# Designing a nanobody against a type I restriction enzyme domain

The target, a bacterial protein containing a type I restriction enzyme endonuclease domain: MLRRDRRYRFALPPVFACNNVRYRQEQILKEKAFYDILVRVRDNHSFPYAEEKCITLAKEIAKLVNDKAQYADWSTRDDIKSQLNMDLTVLLYRNGYPPEWDEEVFEKVMEQAENFKKNENE

The starting nanobody (VHH): QVQLQESGGGLVQAGGSLRLSCAASGNTSSIIWTGWYRQAPGKEREFVAGIYSSGSTEYADSVKGRFTISRDNAKNTVYLQMNSLKPEDTAVYYCAVITRLRGSRRLADQYWGQGTQVTVSS

Predicted starting complex, target first:
Amino acid sequence: MLRRDRRYRFALPPVFACNNVRYRQEQILKEKAFYDILVRVRDNHSFPYAEEKCITLAKEIAKLVNDKAQYADWSTRDDIKSQLNMDLTVLLYRNGYPPEWDEEVFEKVMEQAENFKKNENE
Amino acid sequence: QVQLQESGGGLVQAGGSLRLSCAASGNTSSIIWTGWYRQAPGKEREFVAGIYSSGSTEYADSVKGRFTISRDNAKNTVYLQMNSLKPEDTAVYYCAVITRLRGSRRLADQYWGQGTQVTVSS
Repeated sequence: MLRRDRRYRFALPPVFACNNVRYRQEQILKEKAFYDILVRVRDNHSFPYAEEKCITLAKEIAKLVNDKAQYADWSTRDDIKSQLNMDLTVLLYRNGYPPEWDEEVFEKVMEQAENFKKNENE
Repeated sequence: QVQLQESGGGLVQAGGSLRLSCAASGNTSSIIWTGWYRQAPGKEREFVAGIYSSGSTEYADSVKGRFTISRDNAKNTVYLQMNSLKPEDTAVYYCAVITRLRGSRRLADQYWGQGTQVTVSS
């Protein structure tokens, strides 16, 4: 009876639905993974943050991670991790994401980014 | 704690140039981002340009190609070079910094200067 509804969740950008070359599909999956992190942290801590902002912020996080992950040993380098932490903190703060959860977001982003690296370089 | 002092504002004819300065004092090693915002009368404050501690820069679309943000670490000063000024650039310009301190679960904090008036006459 009720699933109709009122839950107007923002659809993923059309790019997620398009026929993409394999590189493009991989970027879309990375953006979606970071989007899922932002939504889960938001919902677990019950604060408002718009869906379209989550999508935009997830794209920026993916770009930030790609810039830092271009080094083969990035995940074991404390200097690169520290820089990613500082840049992510700024990115979240400037986009109105509550700073109380920036460390939790960072930890999940790092875990996800390491997972992507394993899957890319088999 | 961080204190900010803006300078360099004034009256200039359209097409002219100004350089704004934001000098920081206090715990400047905690600064992870510095940026400029502006607010015209009757309008909301808007982002203009920002620089990360890494040196990466960001610009609002309305100022790309005309404004350049830079940093002099020896002077703890961030500059906004504004070229090809237009009457719509008239506003109070505010410097802002985002800080992050070491310690038990510290949150990001934001500090603002008092603003400097920029007036562009036609």

The site is helical. It includes the target's hydrophobic Met86, Val90 and Tyr93, with charged residues such as Asp87 and Arg94 among them. Numbering runs sequentially along each chain, without an antibody scheme.

All structures and outcomes here are computed predictions, not laboratory measurements. Each variant is made from and compared with the baseline, the best design so far.

## S53D/D109S

Problem: The binder's Ser53 (CDR2) grazes target Met86, while Asp109 (CDR3) has no steady partner. What follows from adding a negative charge at one and removing it at the other?

Solution: The pair is predicted to be damaging, and no reliable pose emerges. Aspartate may suit hydrophobic Met86 poorly, but either mutation could be responsible.

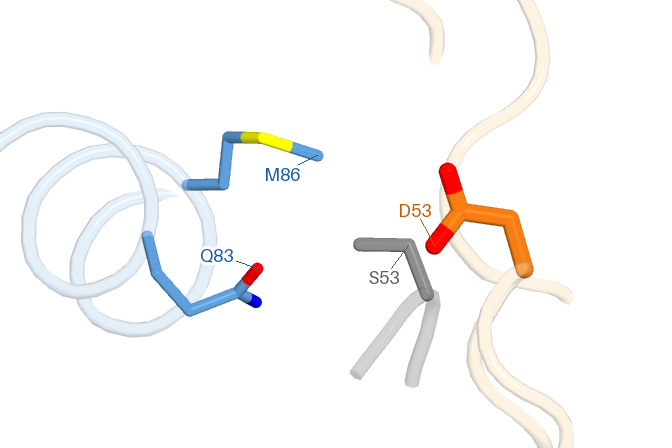
S53D near target Gln83 and Met86, with the old side chain gray, the new one orange and target residues blue. Only one of the repeated predictions is pictured each time, with dashes for its possible hydrogen bonds; the text goes by what most predictions agree on, which may be fewer bonds.

## S54L/R105M

Problem: Binder Ser54 (CDR2) rests against target Gln83, and Arg105 (CDR3) brushes target Glu103. How do hydrophobic replacements fare?

Solution: They are predicted to destabilize the complex, leaving its arrangement uncertain. Leucine might crowd a polar spot, though the two effects cannot be separated.

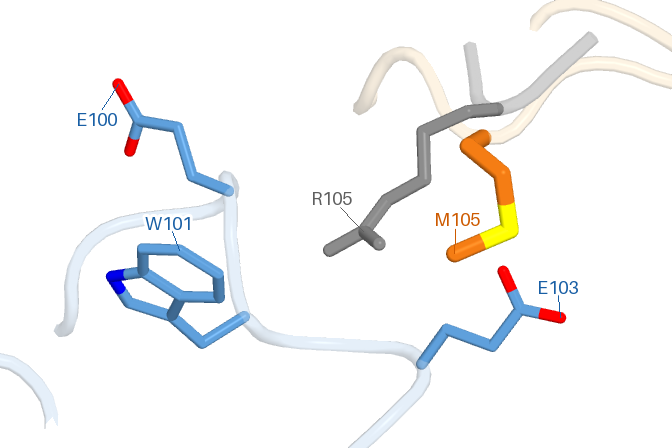
R105M overlaid on the earlier pose, near target Glu100, Trp101 and Glu103.

## Y52R

Problem: The binder's Tyr52 (CDR2) lies against target Asp87 and Val90. Can arginine take its place?

Solution: Arginine is predicted to be damaging, with no dependable docking. Although it could pair with Asp87, its flexible, charged chain probably covers Val90 less well than a ring.

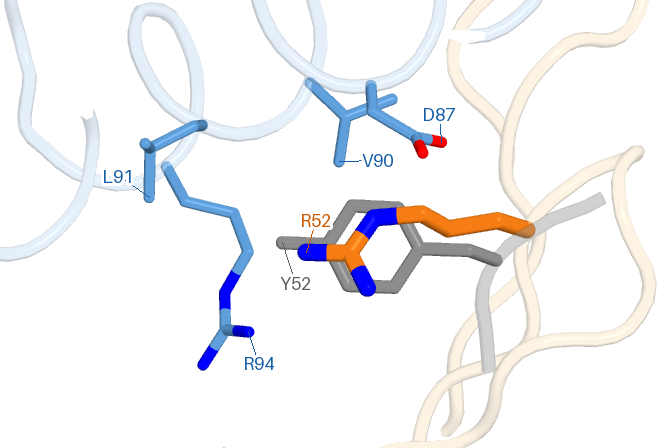
Y52R with target Asp87, Val90, Leu91 and Arg94.

## Y52L

Problem: What if leucine replaces the binder's Tyr52 against target Asp87 and Val90?

Solution: The mutation is predicted to destabilize the complex, and the nanobody finds no clear placement. Hydrophobicity alone seems insufficient; leucine lacks the ring's flat face.

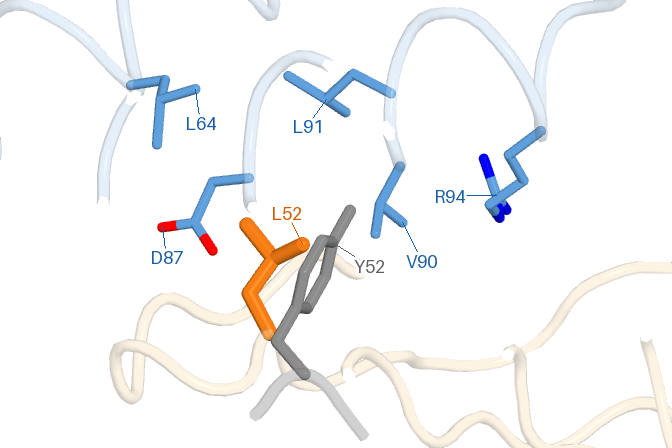
Y52L with target Leu64, Asp87, Val90, Leu91 and Arg94.

## Y52W

Problem: Tryptophan offers a larger aromatic surface than binder Tyr52. How does it fare beside target Asp87 and Val90?

Solution: It is predicted to be damaging, and the pose becomes unreliable. The fused rings may be too wide for this space.

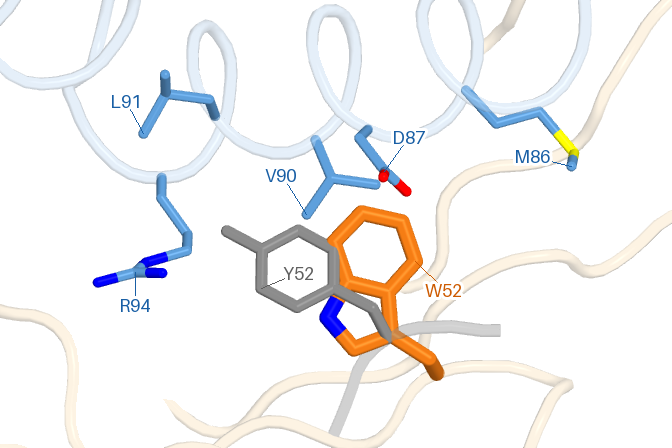
Y52W with target Met86, Asp87, Val90, Leu91 and Arg94.

## W33E

Problem: Binder Trp33 (CDR1) covers target Val90 and Arg94. What does glutamate do here?

Solution: This variant is predicted to destabilize the complex and has no trustworthy pose. A possible salt bridge to Arg94 apparently cannot replace a broad ring that shields both valine and arginine.

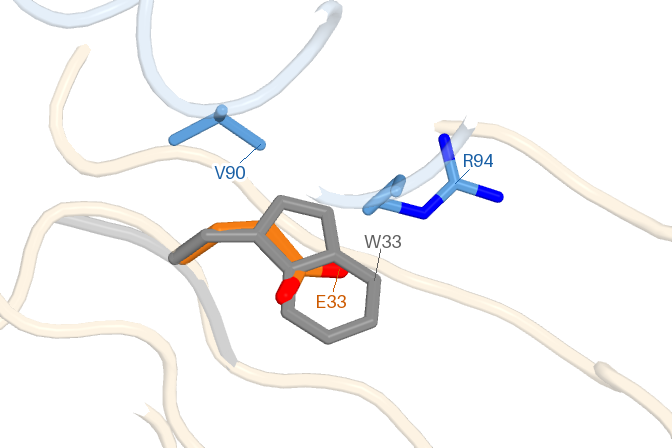
W33E overlaid on the earlier pose, with target Val90 and Arg94.

## R105L

Problem: The binder's Arg105 only skims target Glu103. What happens with leucine there?

Solution: Leucine is predicted to be tolerated, with essentially no change, so the baseline stays. Leu105 has no steady partner. Elsewhere, framework Phe47 loses contact with target Arg94, and framework Lys64 approaches the like-charged target Lys63. Arg105 seems to contribute little in this baseline.

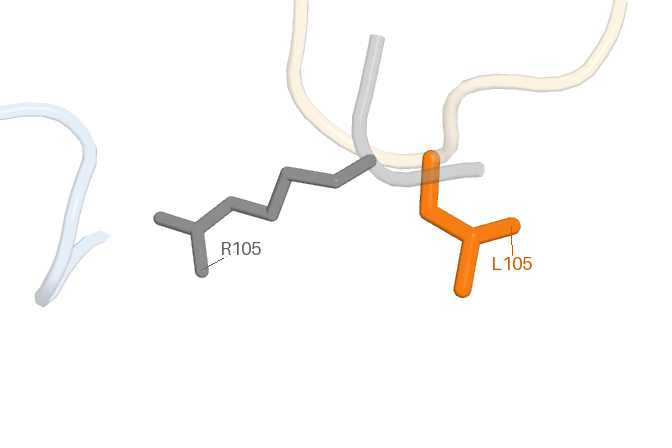
R105L with the old binder overlaid on the new pose and no target residue close enough to draw.

## Y52I

Problem: Isoleucine branches close to the backbone. Can it stand in for binder Tyr52 on target Asp87 and Val90?

Solution: The swap is predicted to be damaging, yielding no convincing arrangement. Like leucine, isoleucine probably lacks the reach and flatness of the ring.

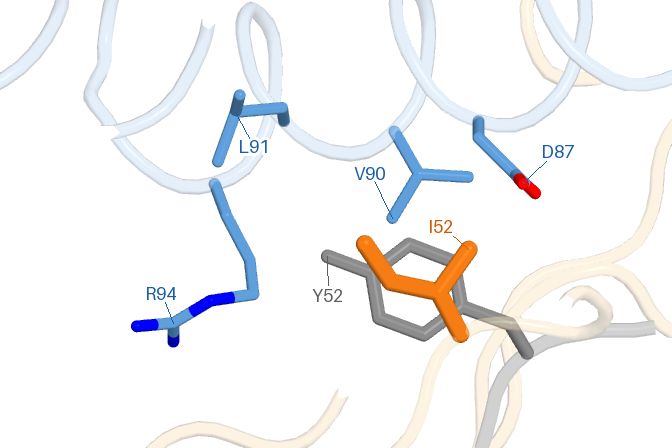
Y52I with target Asp87, Val90, Leu91 and Arg94.

## R100P

Problem: Binder Arg100 (CDR3) hydrogen-bonds to target Asn85 and Thr89. What is the effect of proline?

Solution: Proline is predicted to destabilize the complex, and the docking is unresolved. It cannot donate hydrogen bonds and restricts the backbone; either property could matter.

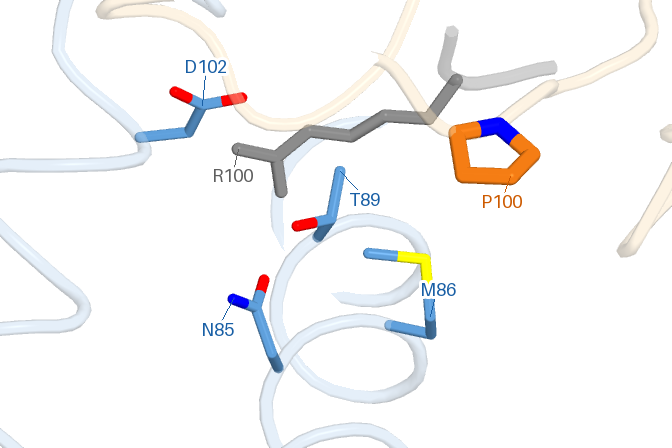
R100P with target Asn85, Met86, Thr89 and Asp102.

## Y52F/R100P

Problem: Binder Tyr52, on target Asp87 and Val90, loses its hydroxyl, while Arg100, bonded to target Asn85 and Thr89, becomes proline. What results?

Solution: Together they are predicted to be damaging, without a credible pose. R100P does this alone, so the variant says little about phenylalanine.

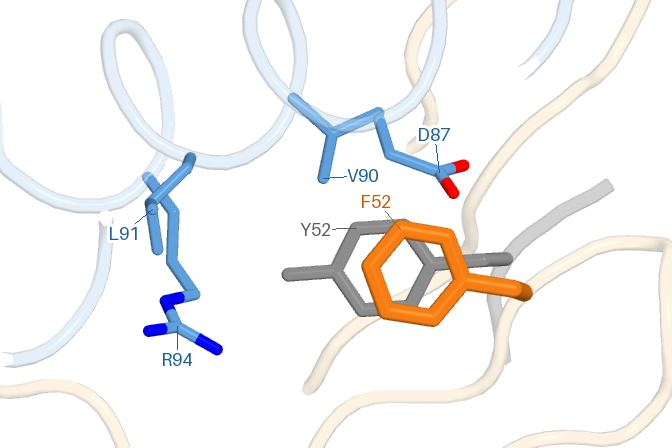
Y52F with target Asp87, Val90, Leu91 and Arg94.

## I98P

Problem: The binder's Ile98 (CDR3) nestles against target Tyr93 and Arg94. How does proline compare?

Solution: It is predicted to destabilize the complex, and no firm placement remains. Proline likely gives up hydrophobic reach and may distort the base of CDR3.

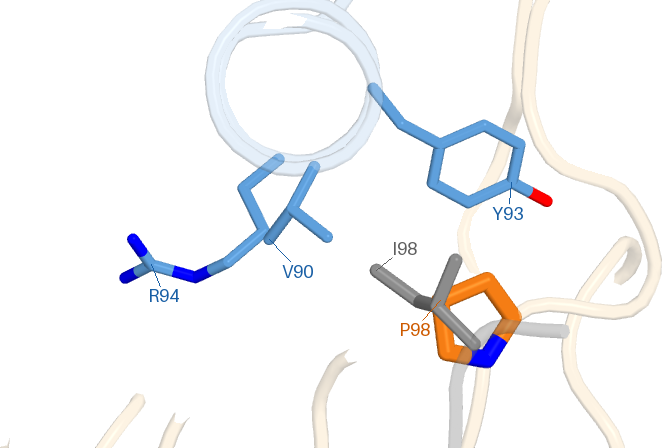
I98P overlaid on the earlier pose, with target Val90, Tyr93 and Arg94.

## R100S/D109E

Problem: Binder Arg100, bonded to target Asn85 and Thr89, shrinks to serine, and the unpartnered Asp109 lengthens. What is the outcome?

Solution: The combination is predicted to be damaging, leaving the pose in doubt. Serine may be too short to keep arginine's hydrogen bonds, though D109E could also contribute.

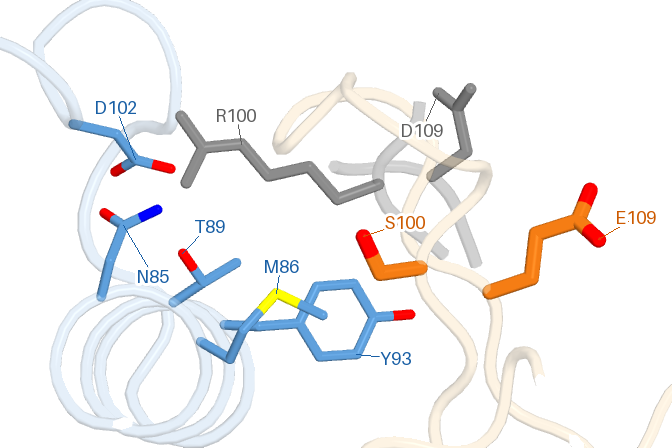
R100S/D109E with target Asn85, Met86, Thr89, Tyr93 and Asp102.

## I32F/E58Y

Problem: Binder Ile32 (CDR1) touches target Met86 and Val90, and Glu58 (CDR2) forms a salt bridge with target Arg94. How do aromatics fare at both?

Solution: They are predicted to destabilize the complex, which has no well-defined pose. Crowding at position 32, the loss of charge at 58, or both may explain it.

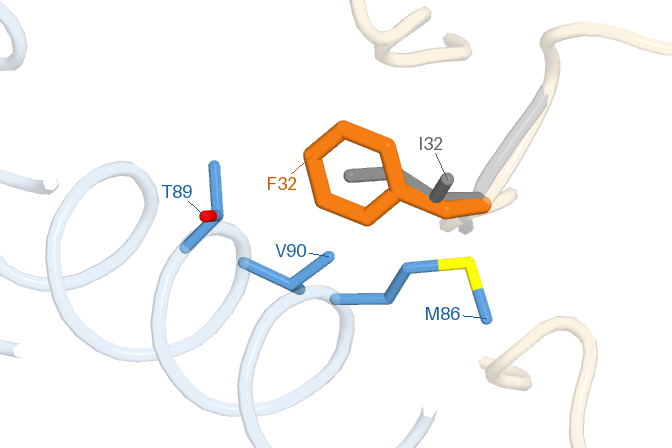
I32F overlaid on the earlier pose, with target Met86, Thr89 and Val90.

## S53K/E58R

Problem: Binder Ser53 lightly contacts target Met86, and Glu58 pairs with target Arg94. What if both turn positive?

Solution: This is predicted to be damaging, and the nanobody cannot be placed reliably. Arg58 would plausibly repel Arg94, but lysine's share is unknown.

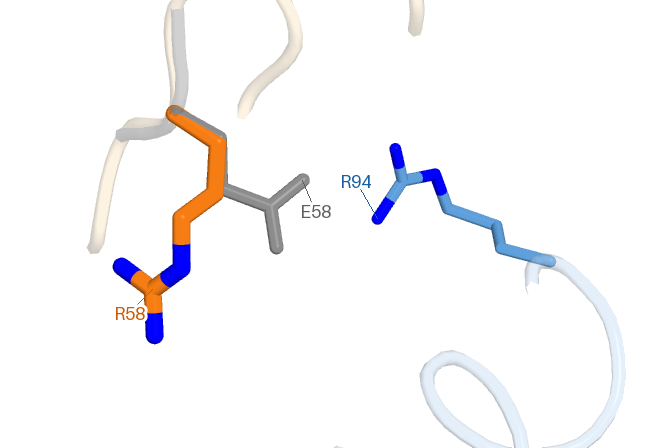
E58R overlaid on the earlier pose, with target Arg94.

## I32Y

Problem: What does tyrosine do in place of binder Ile32, against target Met86 and Val90?

Solution: The mutation is predicted to destabilize the complex, with no persuasive pose. This hydrophobic patch probably leaves too little room for a large ring.

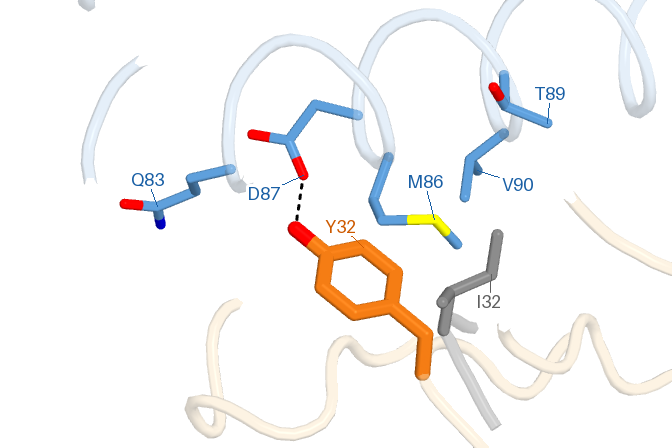
I32Y with target Gln83, Met86, Asp87, Thr89 and Val90.

## Q110E

Problem: The binder's Gln110 (CDR3) leans on target Tyr93. What changes when its amide becomes a carboxylate?

Solution: Glutamate is predicted to be advantageous, and this variant becomes the baseline. Glu110 keeps the packing and adds a hydrogen bond to Tyr93. The likely reason is that it retains glutamine's shape while offering a stronger acceptor for the tyrosine hydroxyl.

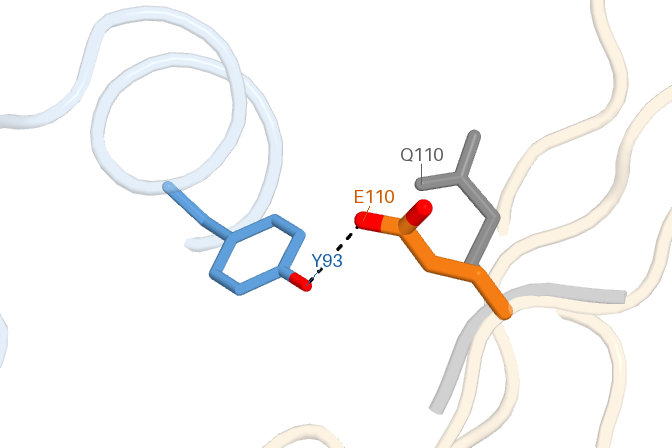
Q110E with target Tyr93, the old binder overlaid on the new pose.

## Y52F/S56Y

Problem: In the baseline carrying Q110E, binder Tyr52 contacts target Leu64, Asp87 and Val90, while Ser56 (CDR2) hydrogen-bonds to target Asp67 and Lys68. What follows from phenylalanine at 52 and tyrosine at 56?

Solution: The pair is predicted to stabilize the complex, and both mutations join the baseline. Phe52 stays on Asp87 and Val90 but leaves Leu64. Tyr56 now lies against Leu64 and Asp67, giving up serine's hydrogen bonds. Keeping a tyrosine-sized ring at 52 while adding another nearby may cover more surface, although neither mutation can be credited alone.

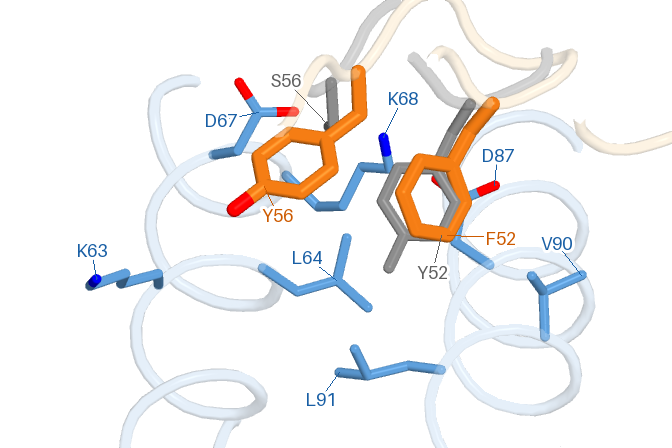
Y52F/S56Y with target Lys63, Leu64, Asp67, Lys68, Asp87, Val90 and Leu91.

## I32V

Problem: Binder Ile32 still sits on target Met86 and Val90. What does removing one carbon do?

Solution: Valine is predicted to be advantageous and is carried forward. It touches the same residues, so the contacts do not explain the gain. A snug space would fit both this result and the earlier one with tyrosine.

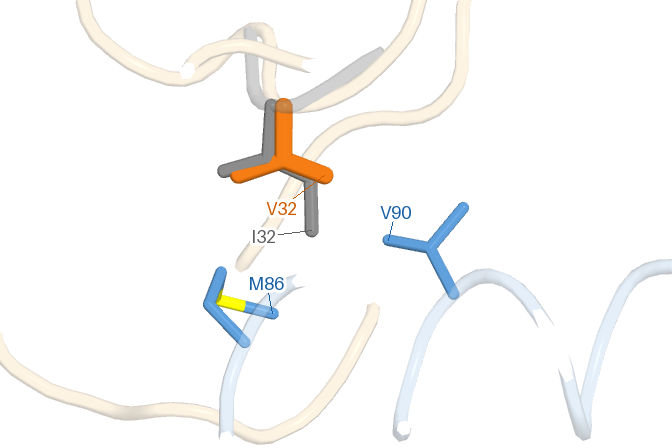
I32V with target Met86 and Val90.

## The resulting design

The best design carries I32V/Y52F/S56Y/Q110E: QVQLQESGGGLVQAGGSLRLSCAASGNTSSIVWTGWYRQAPGKEREFVAGIFSSGYTEYADSVKGRFTISRDNAKNTVYLQMNSLKPEDTAVYYCAVITRLRGSRRLADEYWGQGTQVTVSS

It is predicted to be far better than the start, with a confidently modelled interface. Some unchanged binder residues also take new roles. Ser54 hydrogen-bonds to target Lys68 and Asp87, and Leu107 rests on target Thr89, Val90 and Tyr93. Arg105 now lies against target Asn85 and Met86 and forms a salt bridge with Glu103, whereas Arg100 no longer shows its initial hydrogen bonds.

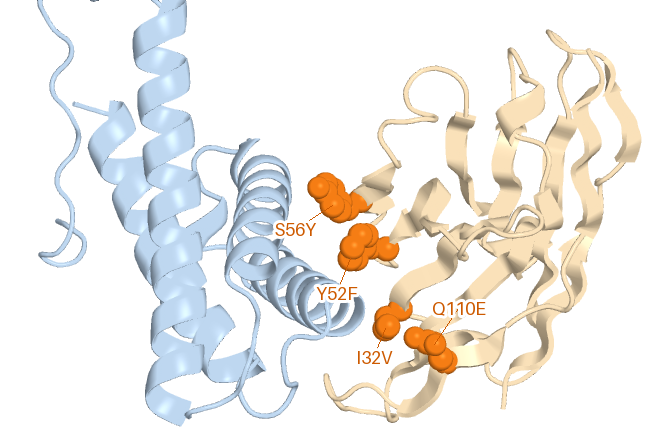
The final complex, with the target pale blue, the binder pale orange and the mutated side chains as orange spheres.

## What this target wants from a binder

The predictions favor close hydrophobic packing around target Val90. On the binder, that means a small branched side chain at 32, tryptophan at 33 and a single aromatic ring at 52, with Ile98 and Leu107 extending the cover to target Tyr93. Tyrosine at 56, tried only together with Phe52, reaches target Leu64.

Around this core, the favored designs use binder Glu110 to accept a hydrogen bond from target Tyr93, and keep Glu58 paired with target Arg94, which framework Phe47 also touches.

The predictions disfavor tyrosine at 32, glutamate at 33, proline at 98 or 100, and arginine, leucine, isoleucine or tryptophan at 52. Replacing Ser53, Ser54, Glu58 or Asp109 is suspect on weaker evidence, since each changes only in paired mutations. Like charges remain close between binder Glu58 and target Glu60, and between binder Lys64 and target Lys63; whether relieving them would help is untested.